Interviewer: The target is a cobalamin biosynthesis protein from Nostocales: MVIKKLWVGIGCQKGISQQLINLVIKKVFQENQLIYHEIAGIATIDKKASEIGLLEFCNLEKLPLKTFSAELLNNVFVPNPNNTITKLVGTSSVAEASAILAASEITSKEIMLLVPKQIFRLPEAPATITVAVAKSENLIF

The starting nanobody, numbered sequentially along its chain, is: DVQLVESGGGLVQPGGSLRLSCAASESSYIIGDRAWYRQGPGEQRELVAVIDIVSRTTYADSVKGRFTISRDNAKNMVYLLMSNLRPEDTAVYYCNRGGREPWGQGTQVTVSS

Structure prediction before any mutation:
């Protein structure tokens, strides 16, 4: 049995492809020495609940997609909020806040942000993906 | 590791107000509740106020209606606004991760005529 404890937060521009999402997540996991099969799910802002590339990715990988309102995400205390303008308006704020919030639904204790926001600009279009990874485990061992 | 640094304490008359500040000294990747505690002379440290990761707040009965905990994500700051201060509020005030080590030096609040 593989323990599912990692929440991947995604901010992305409209029209991002499933293939690019897959590539970026795999690259982030490889570079941070994280175990891909420990992904519990994908998190993002509610406006992305109909983003086709993201839905296709989640369906192919059999991962749940959790979405959160902008209001709730704006209330999340994040360690690097300097891309936030009063309210969540950029993709980078969505990634950290949604990963943290999804992980917090599993435990009421501290959450570890294993991968702070990482921003990827894709060469074929001005398409930006922001990724963060949070662990839903209790930090007291 | 998270290092939390308290400031804003001082000497104030009864009925006065102070705002305490709590700054993270470095980036922190450990996310959780933030709380204010206080320790009066000869007393054990007691919980004063808590703000959780979605900004919900709770207060000790002794301070309800007089104290407000808040945060500013843009500045990575947590605050305690203390109003209508009383002599029994005299204490060293600590900002903490919900009772976990390490504790900071605290900031002294003295309420006296």
């Amino acid at each position: 049995m593989v323990i599912k404890k990692l929440w991947v937060g995604i901010g992305c521009q409209k029209g991002i492809s499933q293939q690019l999402i897959n590539l970026v997540i795999k690259k982030v996991f490889q570079e941070n020495q994280l175990i891909y099969h420990e992904i519990a799910g994908i998190a993002t802002i509610d406006k992305k609940a109909s983003e086709i590339g993201l839905l296709e990715f989640c369906n192919l990988e059999k991962l749940p997609l959790k979405t959160f309102s902008a209001e709730l995400l704006n209330n999340v205390f994040v360690p690097n909020p300097n891309n936030t303008i009063t309210k969540l308006v950029g993709t980078s704020s969505v990634a950290e806040a949604s990963a943290i919030l999804a992980a917090s639904e599993i435990t009421s204790k501290e959450i570890m942000l294993l991968v702070p926001k990482q921003i990827f600009r894709l060469p074929e279009a001005p398409a930006t993906i922001t990724v963060a990874v949070a662990k839903s485990e209790n930090l007291i061992f | 590791d998270v290092q939390l640094v308290e400031s804003g304490g001082g000497l104030v008359q009864p009925g006065g107000s102070l705002r305490l500040s709590c700054a993270a000294s470095e980036s922190s990747y450990i996310i959780g509740d933030r709380a204010w505690y206080r320790q009066g002379p000869g007393e054990q440290r007691e919980l004063v106020a808590v703000i959780d990761i979605v900004s919900r707040t709770t207060y000790a009965d002794s301070v309800k209606g007089r104290f407000t905990i808040s945060r500013d994500n843009a500045k990575n700051m947590v605050y305690l606004l203390m109003s209508n201060l009383r002599p029994e509020d005299t204490a060293v005030y600590y900002c903490n991760r919900g009772g976990r080590e390490p504790w900071g030096q605290g900031t002294q609040v003295t309420v006296s005529s």

Where do they meet?

Designer: The target offers a strand from E110 to L113, a loop including V76, F77 and P79, and helix residues such as L72, N75, I100 and L101. The binder's CDR1 runs along the strand, CDR2 lies by the loop, and CDR3 reaches target E110. Nothing here is measured; all structures and binding effects come from a model. Each mutant is compared with the baseline, the best design so far.

Interviewer: Is G32R+V54N predicted to bind more or less avidly than the start?

Designer: Less avidly. Binder G32 grazes target E110 and binder V54 rests against target L72, but the mutant has no reliable pose. A polar residue may suit that leucine poorly, though either replacement could be responsible.

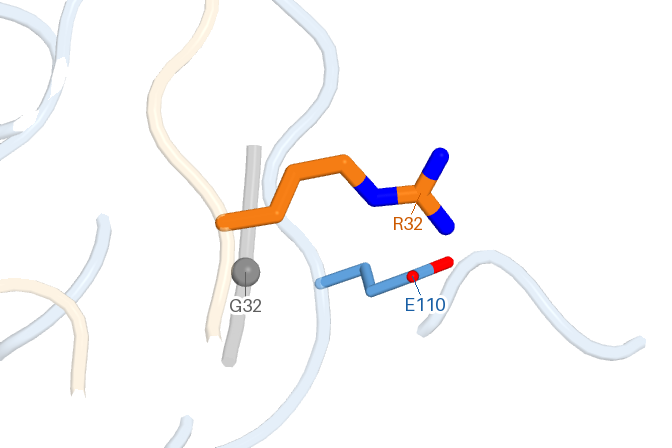
G32R near target E110, overlaid on the earlier design's pose, with the old side chain gray, the new one orange and the target blue. The close-ups each come from a single predicted structure, whose polar contacts are dashed; the text counts only contacts that most of the models share.

Interviewer: I can only afford improvements. Does Y29F qualify?

Designer: It doesn't; predicted binding goes down. Like the tyrosine, binder F29 makes a backbone hydrogen bond with target L113 and touches L113 and P116. It even adds target P81, so the contacts don't explain why removing the hydroxyl hurts.

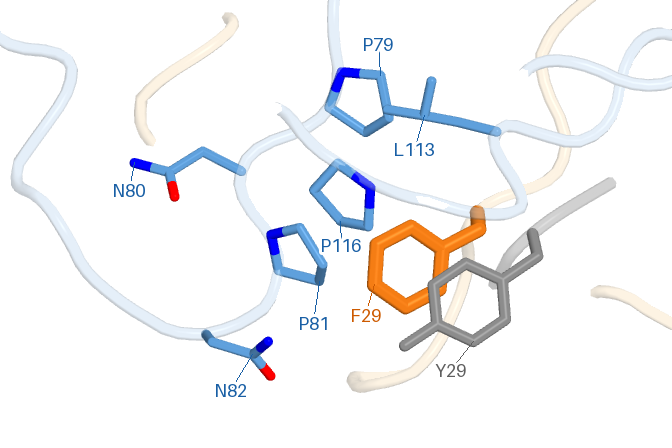
Y29F with target P81, L113 and P116.

Interviewer: Is S27T+I53N a neutral change?

Designer: No, it's predicted to be very detrimental. Binder S27 only brushes target N80, while binder I53 hydrogen-bonds to target F77, backbone to backbone. The mutant can't be placed with confidence. I suspect asparagine is too polar for the greasy surroundings of position 53, but it isn't tried alone.

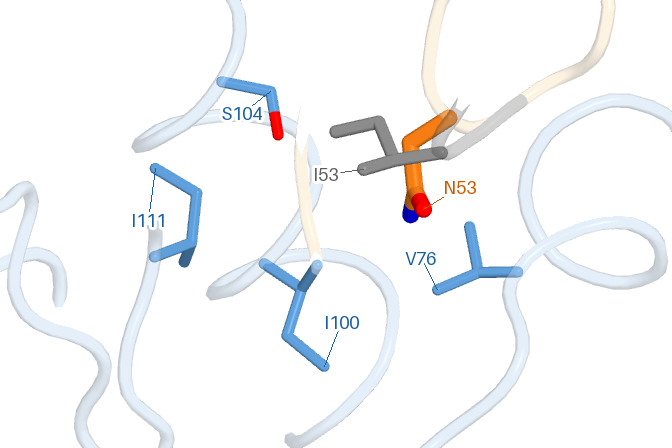
I53N among target V76, I100, S104 and I111.

Interviewer: Assume V54S is introduced. Is binding predicted to drop?

Designer: Yes, sharply, and no dependable pose remains. This replacement comes alone, so binder position 54 clearly matters to the model. Valine covers target L72 with hydrocarbon, and the smaller, polar serine probably can't do that job.

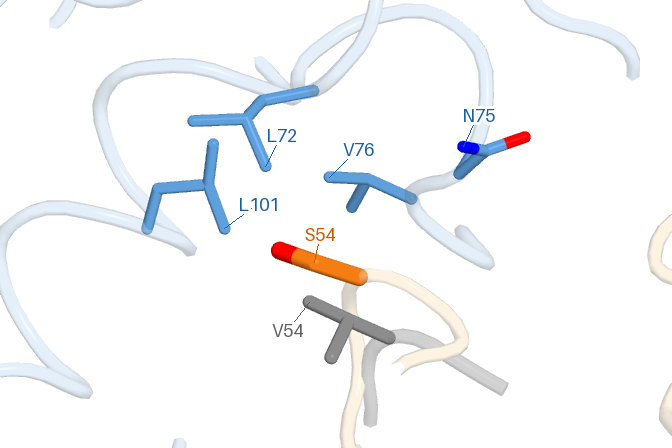
V54S beside target L72, N75, V76 and L101.

Interviewer: Evaluate Y29F+I31F: better, worse or equivalent?

Designer: A much worse binder in the prediction. Binder I31 nestles against target P79 and I100 and pairs its backbone with target I111. Y29F alone still docks, whereas this mutant's position is uncertain, which suggests a ring at 31 is too bulky.

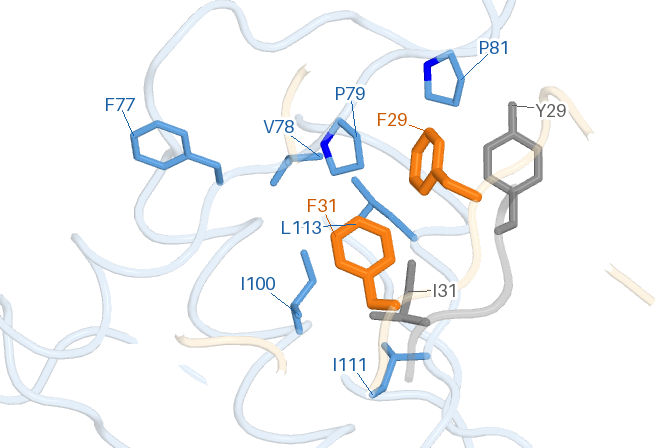
I31F and Y29F with target P79, I100, I111 and L113.

Interviewer: Does S28M+V54S bind more or less avidly than the baseline?

Designer: Far less avidly, the model says, again without a trustworthy pose. Binder S28 hardly reaches target P79, and methionine there doesn't rescue V54S, which already does comparable damage alone. The baseline is still the starting sequence.

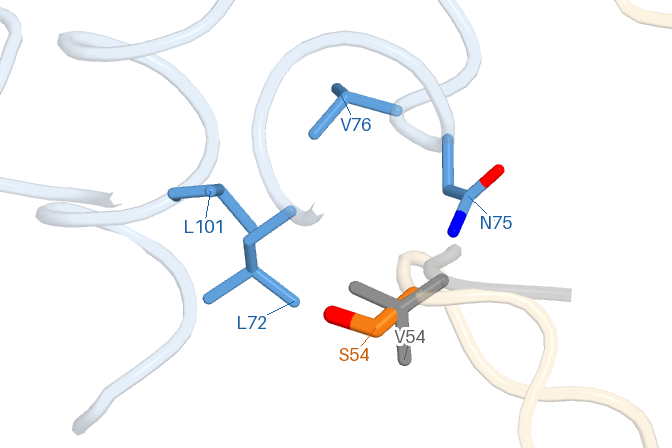
V54S with target L72 and L101 nearby.

Interviewer: Does S27Y+Y29N earn a place in my budget?

Designer: It does; predicted binding goes up, and this becomes the baseline. Binder Y27 lies against target P79, where serine only skimmed N80, and aromatic rings stack well on proline. Binder N29 gives up target P116 but keeps the backbone bond to target L113 and adds a side-chain hydrogen bond to that same backbone. Either replacement could supply the gain.

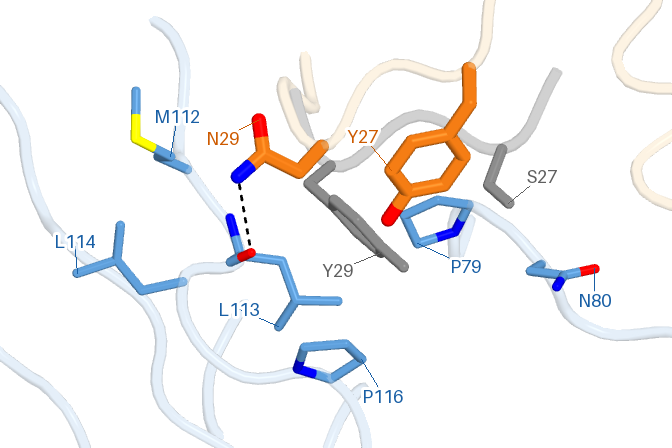
Y29N and S27Y with target P79, N80, L113 and P116.

Interviewer: Is N29L+I31W neutral for binding?

Designer: No, it's computed to be strongly detrimental, with no convincing pose. Leucine can't make the side-chain hydrogen bond that binder N29 offers target L113, and tryptophan probably crowds the space by target P79 and I100. That fits the phenylalanine result, though neither ring is tried alone.

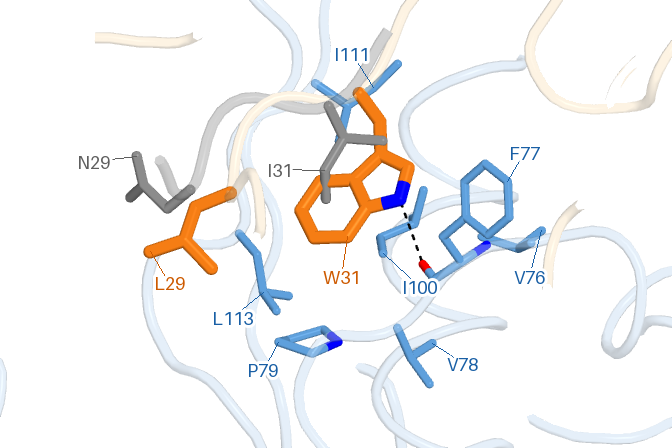
I31W and N29L with target P79, I100, I111 and L113.

Interviewer: With I30F+G32L, is binding predicted to drop?

Designer: Yes, steeply. Binder I30 leans on target E110 and binder G32 just grazes it; the mutant has no secure placement. Larger, greasy side chains beside that charged residue may disrupt the strand pairing, but I can't divide the blame.

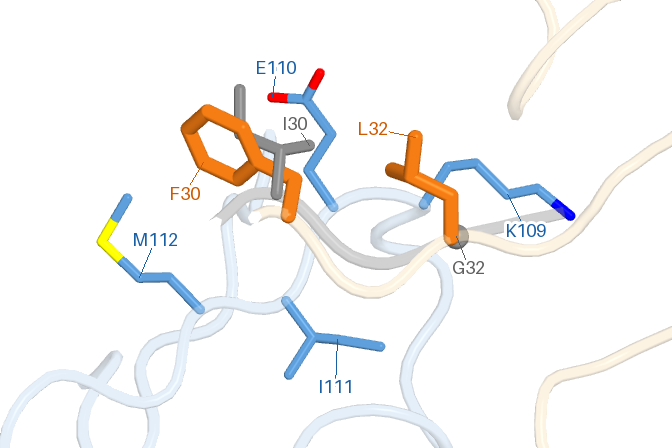
I30F and G32L along target K109 to M112.

Interviewer: How does R97H rate: better, worse or equivalent?

Designer: Worse, by prediction. Binder R97 forms a salt bridge with target E110, while histidine scarcely reaches it. Being shorter and mostly uncharged, histidine presumably can't stand in for arginine.

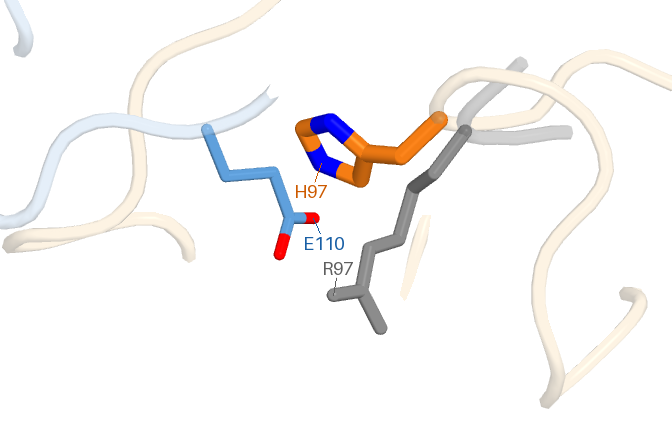
R97H and target E110.

Interviewer: Would Y27N+G32R bind more or less avidly?

Designer: Less avidly, as modelled. Binder N27 loses the tyrosine's contact with target P79 and merely brushes P81. Binder R32 gains a salt bridge to target E110, but binder R97 and R100 both lose theirs. The new arginine seems to displace existing partners, although the missing ring could also explain the decline.

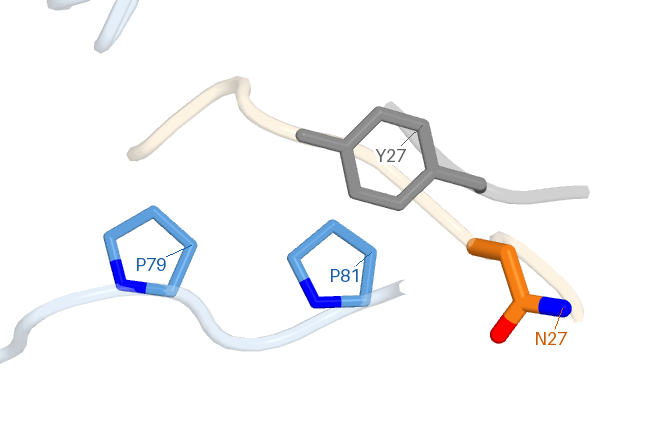
Y27N near target P79 and P81.

Interviewer: Does S28G+N29S qualify as an improvement?

Designer: It doesn't; expected binding falls. Binder position 28 stays at the fringe of target P79. Binder S29 retains the backbone pairing and contact with target L113 but lacks asparagine's extra hydrogen bond. That loss may matter, as may glycine's added flexibility.

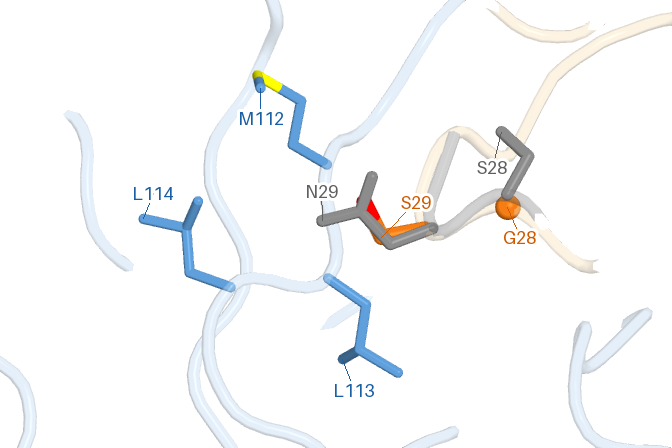
N29S and S28G by target M112, L113 and L114.

Interviewer: Is I31V+V54P a neutral change?

Designer: No, it's predicted to be beneficial, and both replacements join the baseline. Binder V31 keeps its backbone bond to target I111 and its contact with P79, and here touches F77 in place of I100. Binder P54 covers target L101 as well as L72, and binder S55 settles against target N75. Compact nonpolar residues seem to suit both spots, though their contributions can't be separated.

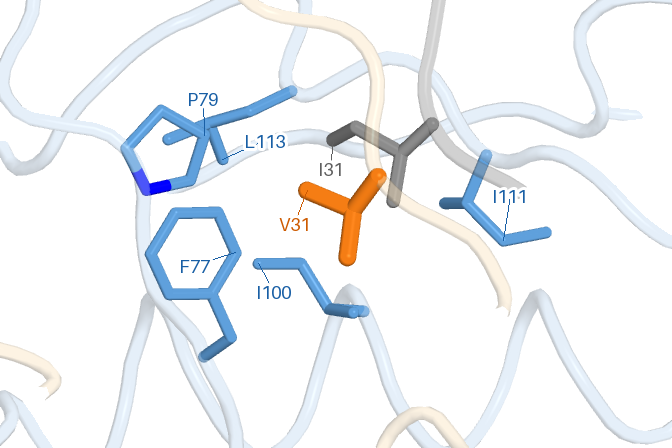
I31V among target F77, P79, I100 and I111.

Interviewer: Suppose P54R+R97F goes in. Is binding predicted to drop?

Designer: Yes, a great deal, and the pose becomes unreliable. Arginine puts a long, charged side chain where binder P54 meets target L72 and L101. Phenylalanine removes the charge that binder R97 pairs with target E110. Both are plausible causes, given the earlier replacements at these positions.

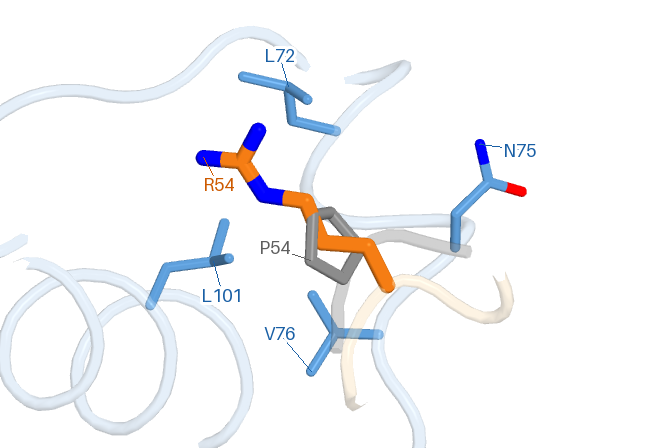
P54R with target L72, N75, V76 and L101.

Interviewer: Evaluate S55K: better, worse or equivalent?

Designer: A better predicted binder, so it becomes the baseline. Binder K55 still touches target N75 but loses serine's hydrogen bond to its backbone. Binder P54 and N73 now hydrogen-bond to N75 instead, while binder I53 trades its backbone bond with target F77 for contact with target V76. Lysine makes no salt bridge, so the gain may come from this resettling of the loop.

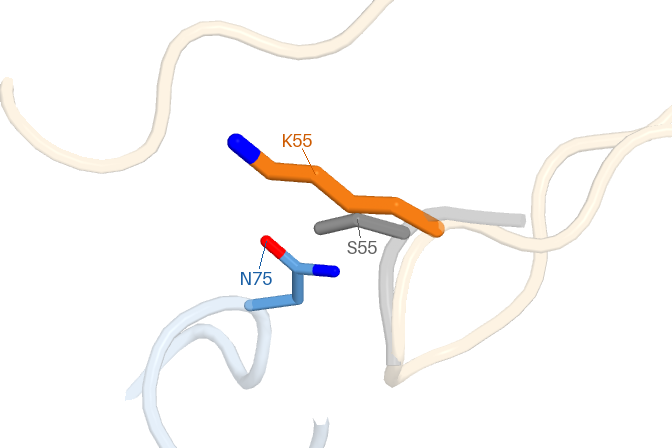
S55K beside target N75.

Interviewer: Which design comes out best overall?

Designer: The one carrying S27Y+Y29N+I31V+V54P+S55K. It is predicted to bind far better than the start, with moderate confidence in the interface. Its sequence is: DVQLVESGGGLVQPGGSLRLSCAASEYSNIVGDRAWYRQGPGEQRELVAVIDIPKRTTYADSVKGRFTISRDNAKNMVYLLMSNLRPEDTAVYYCNRGGREPWGQGTQVTVSS

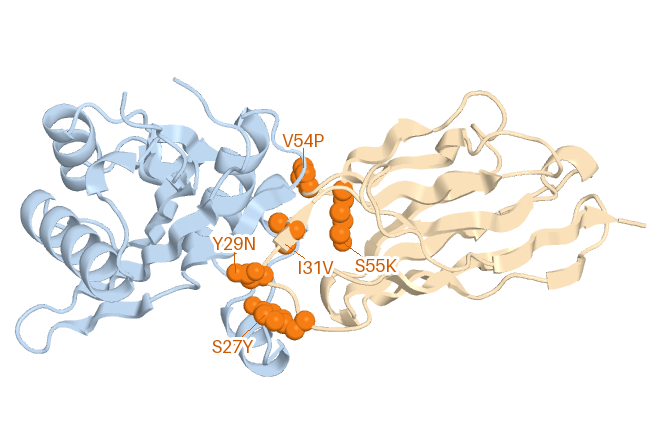
The final complex, with the target pale blue, the binder pale orange and side chains that differ from the start as orange spheres.

Interviewer: So what does this target want from a binder?

Designer: The predictions favor a CDR1 that pairs with the target strand, through the backbones of binder 29 and 31 against target L113 and I111. Asparagine at binder 29 adds a hydrogen bond, and tyrosine at 27 covers target P79 to P81, though their benefit is seen only together. Binder 31 suits a compact branched residue, which in the final design touches target F77, P79, I100 and I111.

In CDR2, they favor nonpolar residues, with isoleucine at 53 against target V76 and I100, and proline at 54 against target L72 and L101. Lysine suits binder 55, beside target N75. In CDR3, keep binder R97 and R100 for their salt bridges to target E110.

Avoid polar or charged residues at binder 54 and the loss of arginine at 97. On evidence from paired replacements only, also avoid aromatics at 31, asparagine at 53, and extra bulk at 30 and 32.